# Side-chain swaps in an antibody against a RelE/ParE family toxin

An arginine in a surface loop of the target is contacted by both chains of the antibody studied here. The target is a type II toxin-antitoxin system RelE/ParE family toxin from a Rubrobacteraceae bacterium, possibly just one domain of it, and the binder is an Fv. Every structure and outcome below is a computed prediction, with no laboratory measurement behind it.

Target sequence: MGTSSPKRRLFVNRAGVESLLELPKNIQRQALRKMGTVEAAPESAGYPLRKPLQGFRGIHSGRYRIIWRLLTLAEGEVAAEVVYVGIRSEGAQRDAYAELQKHFNALDL

Starting design: VH: EVQLQESGPSLVKPSQTLSLTCSVTGDSVDSGDWSWIRKFPGNKLEYMGYIESYGGEYYHPSLKSRISITRDTSKNQYYLQLNSVTTEDTATYYCASDFLDVWGAGTTVTVSS VL: DIVLTQSPATLSVTPGDSVSLSCRASQSVDNQLHWYQQKSHESPRLLIKYANQLESGIPSRFSGSGSGTDFTLSINSVETEDFGMYFCQQEFDDPFTFGGGTKLEIK

Predicted complex (target, then binder):
């Protein structure tokens, strides 16, 4: 009779899924576990990013980053939209923040 | 070439705040990623934390309640602040680039009454 | 926490010997394992990143191998400037941890 299904507070968009699936399997599992932390507290988990990535949040899993932005759901509840999962590497090539910035500039804002 | 140099007190009393400065030359502190590492007596190394140009940060969980890493672009420096120190915080403190390929010379801090 | 166990604690060798230093992780760290050297009165120096990638400026007598839980730093024909401490470090999961070190000393 009561509520048996909690609301989902985390979603992974297409770019997020594609980036996640390119990672080694053990990293994928680690990232999925860390997404539980993000789902529990989308507004306060991790850290806010600075310009030019202002408006996104990140959390680390070792040298890997999970990057999301906030969604407002029905009735005002907040959820996470994971937009990218990638490695922090020295230099720009395949760096998670650099890759997100390229997609951000190409698609929006 | 990037060079890092630590500065700060060599002696701090228990319960006080340890404040260290890392002076950066050869790169902008605002565009780089910067770490603090310490080495305890007995050769045990601890990765204390880092800050990133894009706003990312990491702090060792055991330090998270009392550590802060910040930067000042006008002086091209970044800082370690460690509150409520005890004798167990006695160590040699190093600043380093985030991927630990460039290190400062280290500064030894003793916490003692 | 991921524990990195380095062995042996001390390795005594004669210059010209070839040696291997072990680092064992308490769980898989994939290839997120790095090696550092620290000589007396110096700061640490990165030697090997990502298990087997030699850092720029490091002599080719150094090499790294392994993945998962078992890692080896090899020094082919030890030179007198190689004596000192060697540490492994993982960045696979939080907290980032270092091994306890191996002291390479002259016999």
């Amino acid at each position: 009779m009561g509520t048996s299904s909690p609301k989902r507070r985390l979603f992974v968009n297409r770019a997020g899924v594609e980036s996640l699936l390119e990672l080694p399997k053990n990293i994928q599992r680690q990232a999925l576990r860390k997404m539980g932390t993000v789902e529990a507290a989308p507004e306060s988990a991790g850290y806010p990013l600075r310009k030019p990535l202002q408006g996104f949040r990140g959390i680390h899993s070792g040298r890997y980053r999970i990057i999301w932005r906030l969604l407002t759901l029905a009735e005002g509840e907040v959820a996470a939209e994971v937009v990218y999962v990638g490695i922090r590497s020295e230099g720009a090539q395949r760096d998670a923040y650099a890759e997100l910035q390229k997609h951000f500039n190409a698609l929006d804002l | 070439e990037v060079q890092l140099q630590e500065s700060g007190p060599s002696l701090v009393k228990p319960s006080q705040t340890l404040s260290l400065t890392c002076s950066v030359t050869g790169d902008s502190v605002d565009s780089g990623d910067w770490s603090w590492i310490r080495k305890f007596p007995g050769n045990k190394l601890e990765y204390m934390g880092y800050i990133e140009s894009y706003g990312g940060e990491y702090y060792h969980p055991s330090l998270k309640s009392r550590i802060s890493i910040t930067r000042d672009t006008s002086k091209n420096q970044y800082y370690l602040q460690l509150n409520s120190v005890t004798t167990e915080d006695t160590a040699t403190y190093y600043c380093a680039s985030d991927f630990l390929d460039v290190w400062g010379a280290g500064t030894t801090v003793t916490v003692s009454s | 926490d991921i524990v990195l166990t380095q062995s042996p604690a001390t390795l005594s060798v004669t210059p010209g010997d070839s040696v291997s230093l072990s680092c064992r992780a308490s769980q898989s760290v994939d290839n997120q394992l790095h090696w550092y050297q620290q000589k007396s009165h110096e700061s640490p120096r990165l030697l090997i990143k990502y298990a087997n990638q030699l850092e720029s400026g490091i002599p080719s007598r150094f090499s790294g191998s392994g993945s998962g839980t078992d890692f080896t730093l090899s020094i082919n024909s030890v030179e007198t400037e190689d004596f000192g401490m060697y540490f492994c470090q993982q960045e696979f999961d939080d907290p980032f941890t270092f091994g306890g070190g191996t002291k390479l000393e002259i016999k």

Binder residues are marked HC (heavy chain) or LC (light chain) and numbered sequentially along each chain; unmarked residues belong to the target. Each trial alters the working design, the best so far, and is compared with it.

## Trial 1: Isoleucine for HC Gly55, lysine for LC Tyr50

With isoleucine in place of HC Gly55 and lysine in place of LC Tyr50, predicted binding drops sharply. The CDR-H2 glycine grazes Tyr47, Pro48 and Arg50, while the CDR-L2 tyrosine brushes Arg88. The variant finds no reliable placement. Isoleucine may crowd the target, or lysine may repel the arginine, but this trial cannot separate the two.

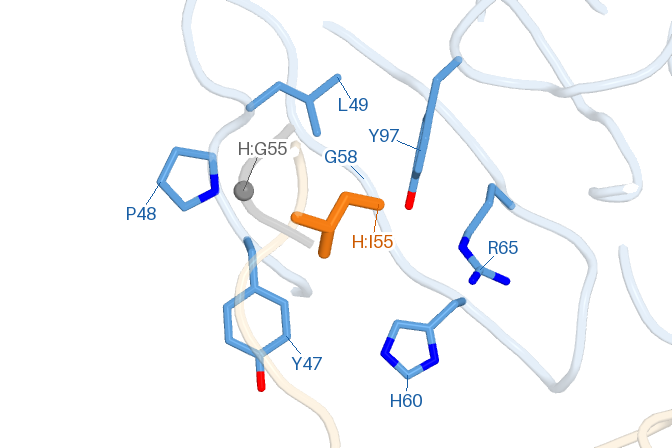
Isoleucine in place of HC Gly55 near Tyr47, Pro48 and Arg65, with the old side chain gray, the new one orange and target residues blue. Dashes in these pictures mark polar contacts in a single prediction; only those that persist from model to model count as bonds in the text.

## Trial 2: Glutamate for LC Asp30

The predicted binding outlook for glutamate in place of LC Asp30 is strongly negative. The CDR-L1 aspartate lightly touches Pro24, Asn26 and Ile27. Glutamate keeps the charge and adds only a methylene group, yet the complex no longer settles into a clear arrangement. Such faint contacts do not explain so large an effect.

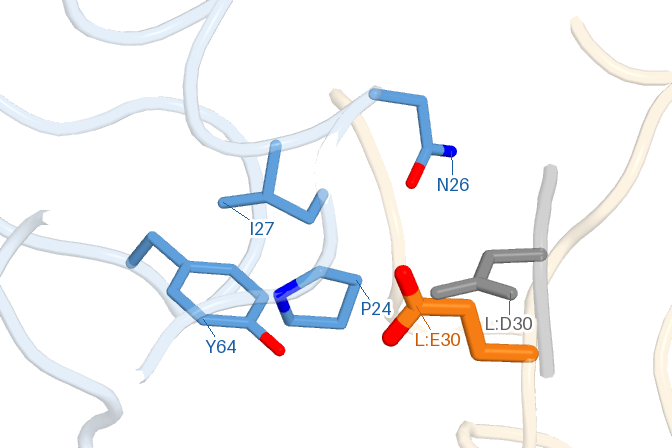
Glutamate in place of LC Asp30, with Pro24, Asn26 and Ile27.

## Trial 3: Asparagine for HC Asp30, tryptophan for HC Glu52

With asparagine in place of HC Asp30 and tryptophan in place of HC Glu52, the modelled association is far weaker. The CDR-H1 aspartate forms a salt bridge with Arg50. The CDR-H2 glutamate bridges to Arg65 and Arg88, and both hydrogen-bonds to and rests against Tyr97. No dependable pose remains. Removing acids from an arginine-rich surface is a plausible cause, as is tryptophan's bulk, though neither swap is tested alone.

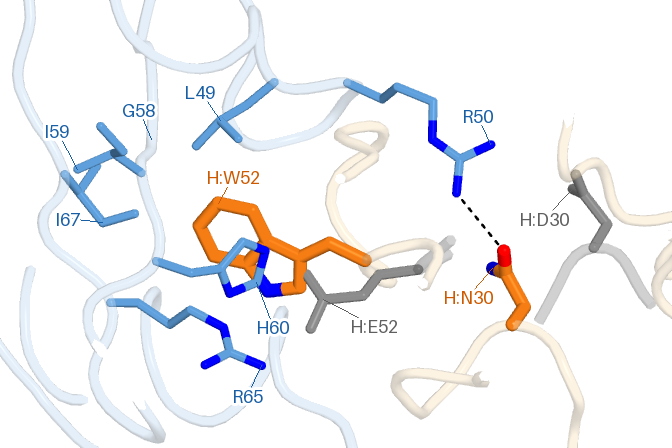
Tryptophan in place of HC Glu52 and asparagine in place of HC Asp30, with Arg50, His60 and Arg65.

## Trial 4: Tyrosine for HC Ser53

Against the working design, the variant with tyrosine in place of HC Ser53 is predicted to be the weaker binder. This CDR-H2 position keeps its backbone hydrogen bond to Arg50, but the ring gains no contact, and neighboring HC Glu52 stops packing against Tyr97. The added bulk may disturb the loop without offering anything in return.

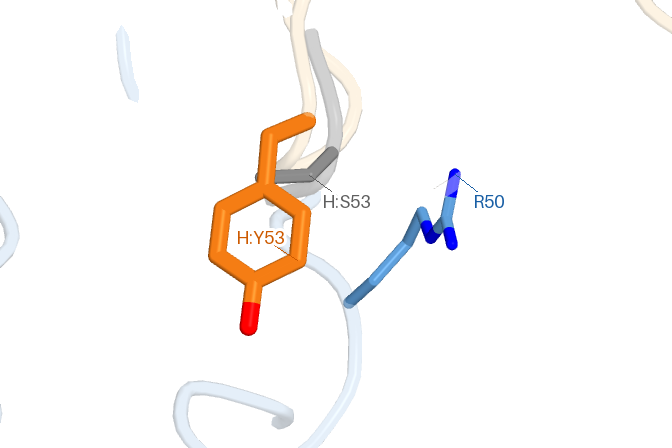
Tyrosine in place of HC Ser53, with Arg50.

## Trial 5: Arginine for HC Gly56

Given arginine in place of HC Gly56, the variant is expected to fall far short of the working design. This CDR-H2 glycine skims Tyr47, Leu49 and Tyr97, and the variant cannot be positioned with confidence. Glycine fits tight spaces and permits unusual backbone angles, either of which a long side chain could upset.

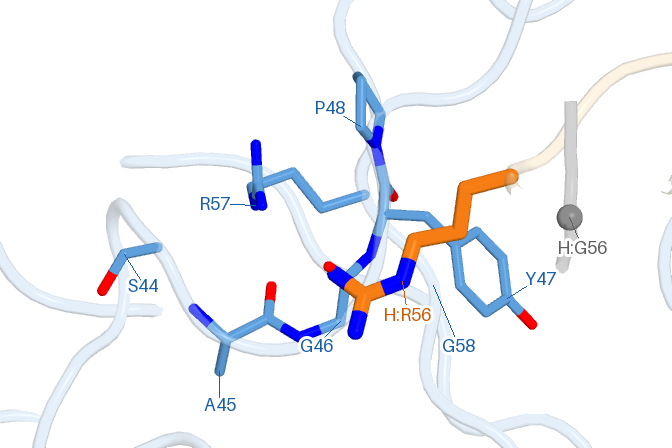
Arginine in place of HC Gly56, laid onto the earlier design's pose, with Tyr47, Pro48 and Arg57.

## Trial 6: Leucine for HC Gly55

If leucine is put in place of HC Gly55, computed binding falls steeply. The light touch on Tyr47, Pro48 and Arg50 gives way to an uncertain pose. This time the swap stands alone, so a bulky residue here is enough to cause the loss, probably through crowding or a strained loop.

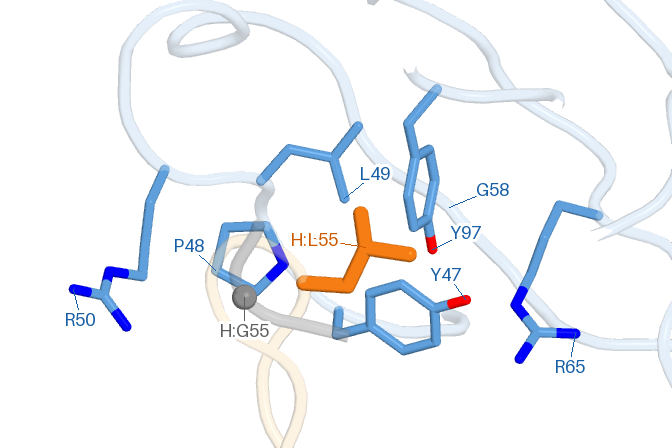
Leucine in place of HC Gly55, laid onto the earlier design's pose, with Tyr47, Pro48 and Arg50.

## Trial 7: Glutamine for HC Gly56, isoleucine for LC Ser28

For glutamine in place of HC Gly56 together with isoleucine in place of LC Ser28, the predicted outlook is very poor. The glycine lies by Tyr47, Leu49 and Tyr97, and the CDR-L1 serine just reaches Asn26. No convincing complex emerges. Trial 5 casts suspicion on the glycine swap, but this pair alone cannot settle the matter.

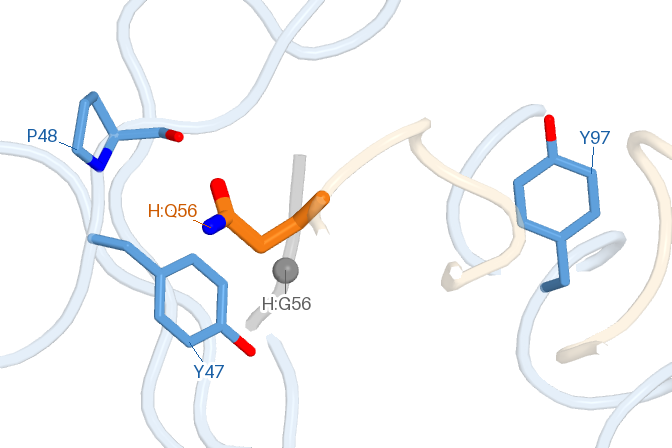
Glutamine in place of HC Gly56, with Tyr47, Pro48 and Tyr97.

## Trial 8: Isoleucine for LC Ser28

With only isoleucine in place of LC Ser28, the modelled association is about as strong as in the working design, and the swap is not kept. Either side chain merely brushes Asn26, as suits a position at the rim. The loss in trial 7 therefore points to HC Gly56, where uncharged glutamine seems as unwelcome as arginine.

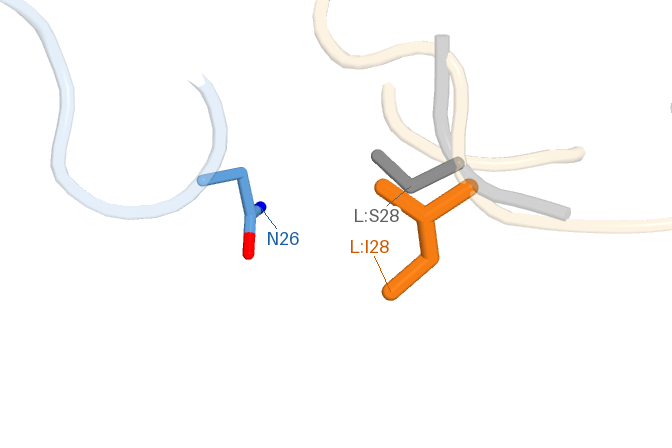
Isoleucine in place of LC Ser28, with Asn26.

## Trial 9: Glutamate for HC Asp98, phenylalanine for LC Tyr50

The variant with glutamate in place of HC Asp98 and phenylalanine in place of LC Tyr50 is predicted to be the stronger binder. In CDR-H3, the aspartate holds Arg63 through a salt bridge and a backbone hydrogen bond, whereas the longer glutamate pairs with Arg65 and Arg88. The LC ring, which had brushed Arg88, makes no persistent contact, and HC Glu52 loses its packing on Tyr97. Better reach into the arginine cluster may explain the gain, but neither swap is isolated. Both enter the working design.

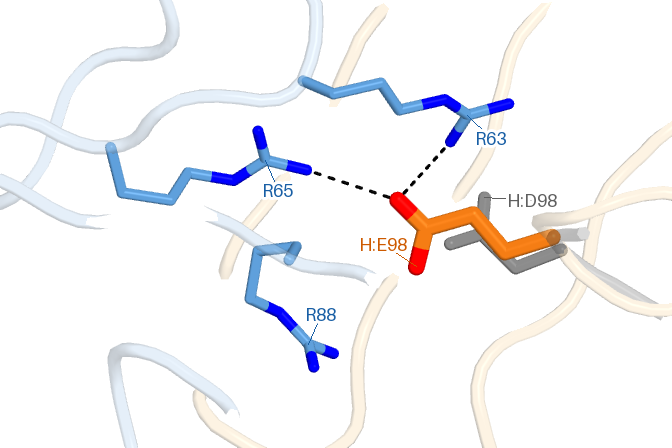
Glutamate in place of HC Asp98, with Arg63, Arg65 and Arg88.

## Trial 10: Histidine for HC Tyr54

Given histidine in place of HC Tyr54, the variant is expected to roughly equal the working design, which stays unchanged. Histidine preserves this CDR-H2 position's main-chain hydrogen bond with Arg50 and its packing on Leu53 and Tyr97. It gives up Pro52 and the hydrogen bond to Gln101, while HC Glu52 regains its packing on Tyr97. A smaller aromatic ring apparently suffices.

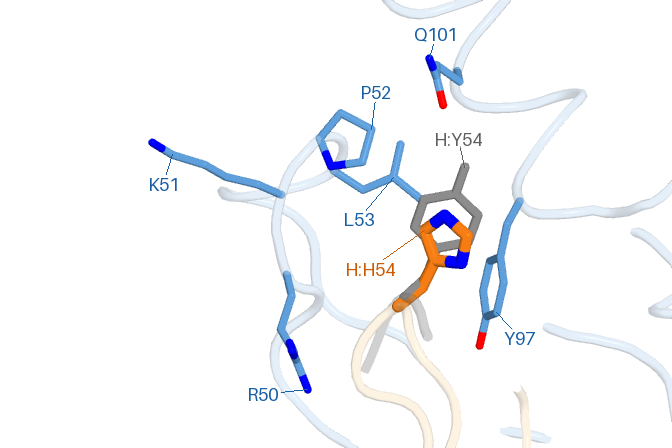
Histidine in place of HC Tyr54, with Arg50, Pro52, Leu53, Tyr97 and Gln101.

## Trial 11: Leucine for HC Tyr50

If leucine is put in place of HC Tyr50, predicted binding goes up. The CDR-H2 tyrosine hydrogen-bonds to Arg65, while leucine only grazes His60 and Arg65. Elsewhere, HC Glu52 packs against Tyr97 again and LC Asp94 gains a hydrogen bond to the Gly62 backbone. The smaller side chain may let its neighbors seat better, outweighing the lost bond. The leucine is carried forward.

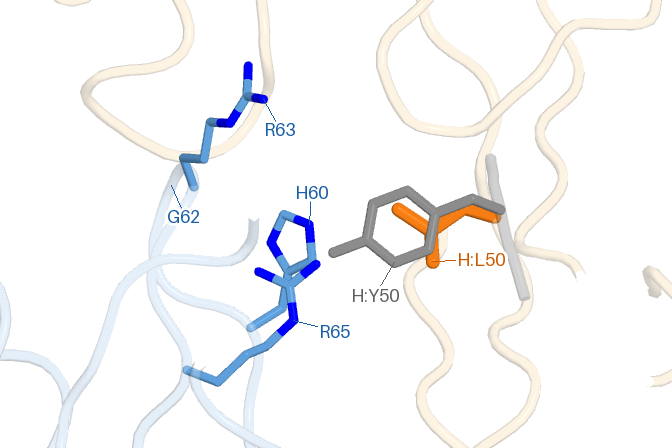
Leucine in place of HC Tyr50, with His60, Gly62 and Arg65.

## Trial 12: Serine for LC Asp94

The computed binding outlook for serine in place of LC Asp94 is strongly negative. This CDR-L3 aspartate now forms a salt bridge with Lys34, hydrogen-bonds to His60 and the Gly62 backbone, and lies against Ser61. Serine, short and neutral, sustains none of this. LC Phe96 also leaves His60, and a new backbone hydrogen bond between HC Glu57 and His60 evidently fails to compensate.

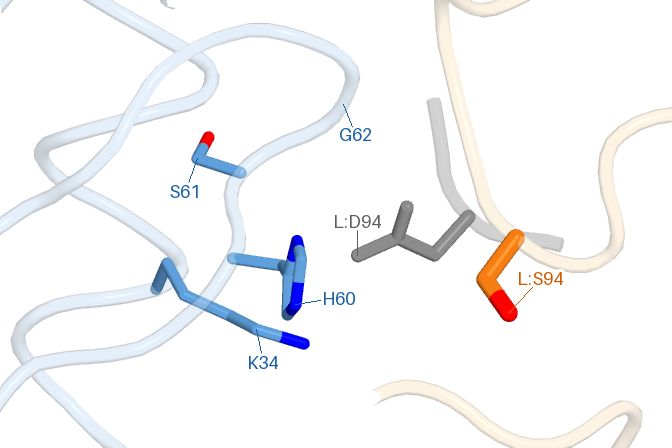
Serine in place of LC Asp94, with Lys34, His60, Ser61 and Gly62.

## Trial 13: Leucine for HC Phe99

With leucine in place of HC Phe99, the modelled association is much weaker. The CDR-H3 ring lies against Arg63, Arg88, Ser89 and Glu90, but leucine makes only glancing contact with Arg63 and Ser89. Adjacent HC Glu98 abandons Arg65 and Arg88 for Arg63, and HC Asp101 is no longer close to like-charged Glu90. A flat ring suits arginine side chains and may also help orient the neighboring glutamate.

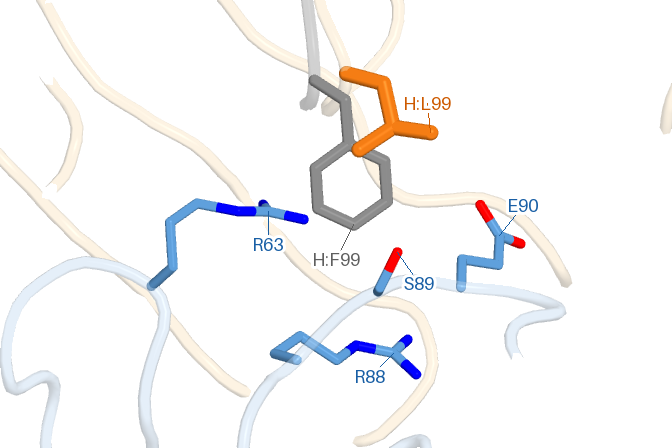
Leucine in place of HC Phe99, with Arg63, Arg88, Ser89 and Glu90.

## Trial 14: Asparagine for HC Tyr54

Against the working design, the variant with asparagine in place of HC Tyr54 is predicted to bind far more weakly. It retains the main-chain bond with Arg50 and contact with Tyr97, but loses Pro52. Farther away, LC Asp94 loses its hydrogen bonds to His60 and Gly62, and LC Phe96 parts from His60. Histidine also lost Pro52 and was tolerated in an earlier working design, so the missing ring is the likelier cause.

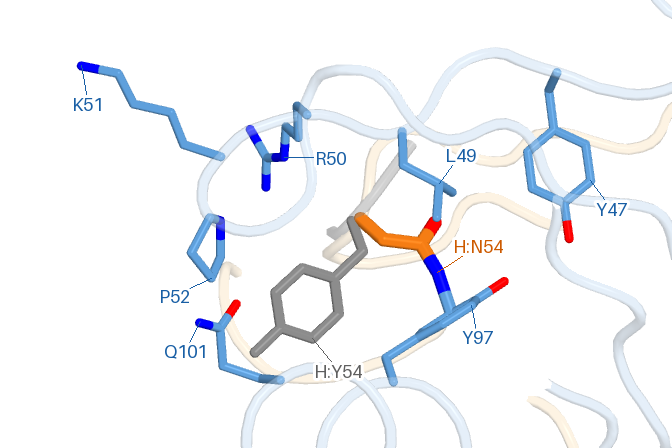
Asparagine in place of HC Tyr54, with Arg50, Pro52 and Tyr97.

## Trial 15: Glutamine for LC Asp94

Given glutamine in place of LC Asp94, the variant is expected to trail the working design by a wide margin. Glutamine rests against His60 but loses the Lys34 salt bridge, the hydrogen bonds and the Ser61 contact. LC Asp30 and LC Phe92 stop packing on Asn26, as does LC Phe96 on His60. Taken with serine, this suggests that polarity cannot replace a well-placed negative charge.

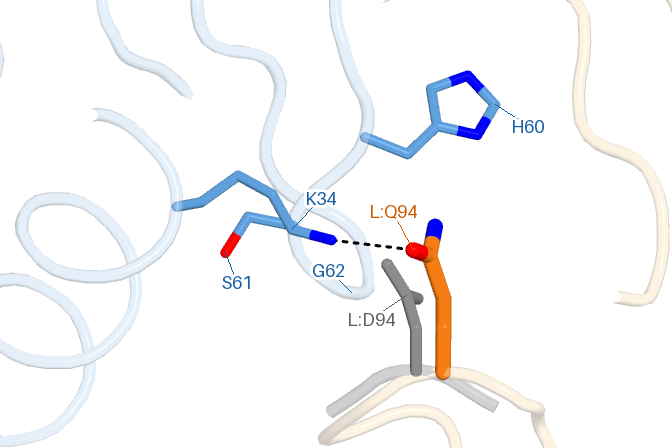
Glutamine in place of LC Asp94, with Lys34, His60, Ser61 and Gly62.

## Trial 16: Tyrosine for HC Phe99

If tyrosine is put in place of HC Phe99, computed binding declines sharply. The ring still meets Arg63, Ser89 and Glu90, but trades packing on Arg88 for a hydrogen bond to its backbone. HC Glu98 loses its bridge to Arg88, and LC Asp30 releases Asn26, although LC Asp93 gains a hydrogen bond to Gln30. Like leucine, tyrosine disturbs the contacts around Arg88, which suggests a close fit to phenylalanine's shape.

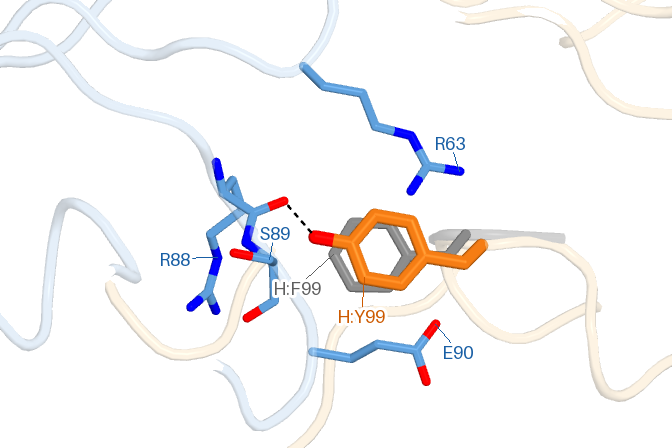
Tyrosine in place of HC Phe99, with Arg63, Arg88, Ser89 and Glu90.

## Trial 17: Leucine for LC Gln32

The predicted binding outlook for leucine in place of LC Gln32 is positive. The CDR-L1 glutamine grazes Arg63 and Tyr64, and leucine does the same while also just reaching Ile27. A nonpolar side chain may suit these neighbors better than an amide, though such light contacts explain little. The leucine joins the working design.

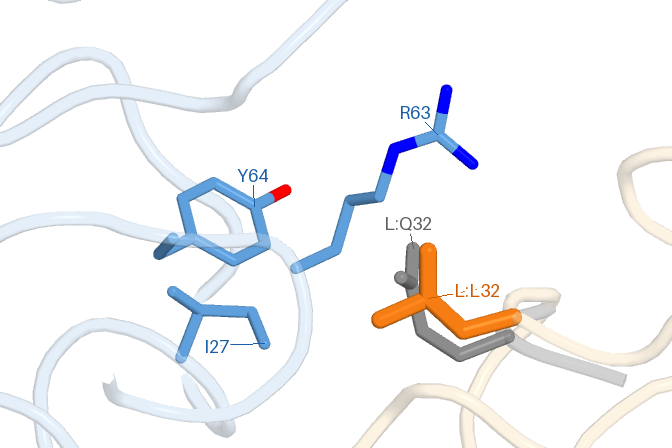
Leucine in place of LC Gln32, with Ile27, Arg63 and Tyr64.

## Trial 18: Asparagine for HC Gly55, proline for LC Asp93

With asparagine in place of HC Gly55 and proline in place of LC Asp93, the modelled association is far weaker. The glycine skims Tyr47, Pro48 and Arg50, and the CDR-L3 aspartate rests on Gln30. The variant has no well-defined position on the target. Replacing this glycine has been costly before, but proline could also distort its own loop, so the cause remains open.

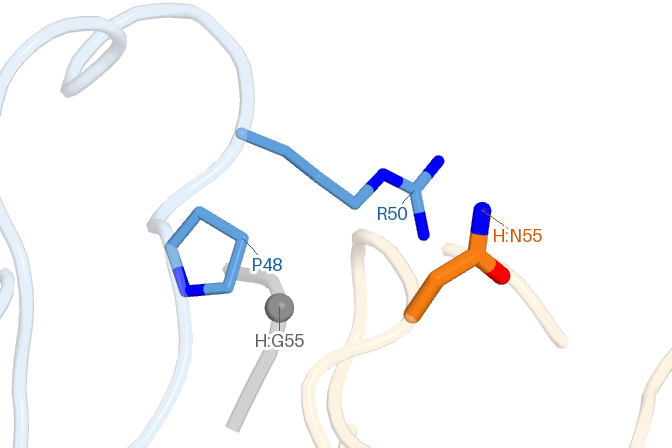
Asparagine in place of HC Gly55, laid onto the earlier design's pose, with Pro48 and Arg50.

## The resulting design

The best design comes from trial 17 and carries HC Leu50, HC Glu98, LC Leu32 and LC Phe50. It is predicted to bind far better than the starting design, and its interface is modelled with confidence.

Final sequence: VH: EVQLQESGPSLVKPSQTLSLTCSVTGDSVDSGDWSWIRKFPGNKLEYMGLIESYGGEYYHPSLKSRISITRDTSKNQYYLQLNSVTTEDTATYYCASEFLDVWGAGTTVTVSS VL: DIVLTQSPATLSVTPGDSVSLSCRASQSVDNLLHWYQQKSHESPRLLIKFANQLESGIPSRFSGSGSGTDFTLSINSVETEDFGMYFCQQEFDDPFTFGGGTKLEIK

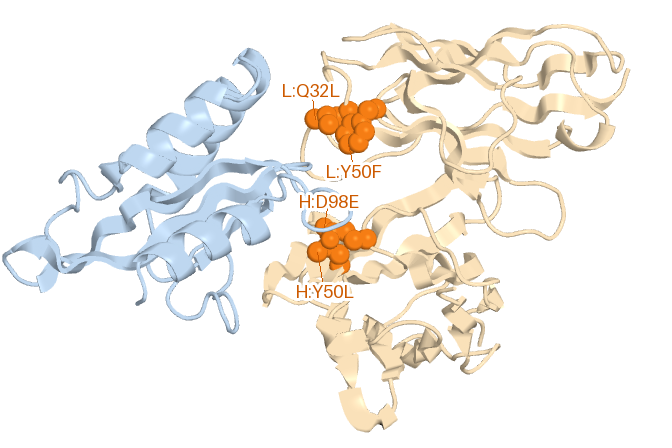
The whole final complex, with the target pale blue, the binder pale orange and the side chains that differ from the start as orange spheres.

## What this target wants from a binder

The predictions favor acids facing the target's basic residues. HC Asp30 pairs with Arg50, HC Asp33 with Arg88, HC Glu52 and HC Glu98 with Arg65 and Arg88, and LC Glu91 with Arg63. The clearest single-swap evidence is for LC Asp94, beside Lys34 and His60, where both neutral replacements fare badly.

They also favor specific rings: phenylalanine at HC 99, against Arg63 and Arg88, and tyrosine or histidine at HC 54, against Tyr97. Leucine is preferred to the original residue at HC 50 and LC 32, despite making only light contact. LC Phe50 ends up against Arg63, although its own contribution is untested.

The predictions argue against replacing HC Gly55 or HC Gly56, putting tyrosine at HC 53, or lengthening LC Asp30 to glutamate. Even a residue that scarcely meets the target can be hard to replace, and an added hydrogen bond, as with tyrosine at HC 99, can come at the expense of the contacts around it.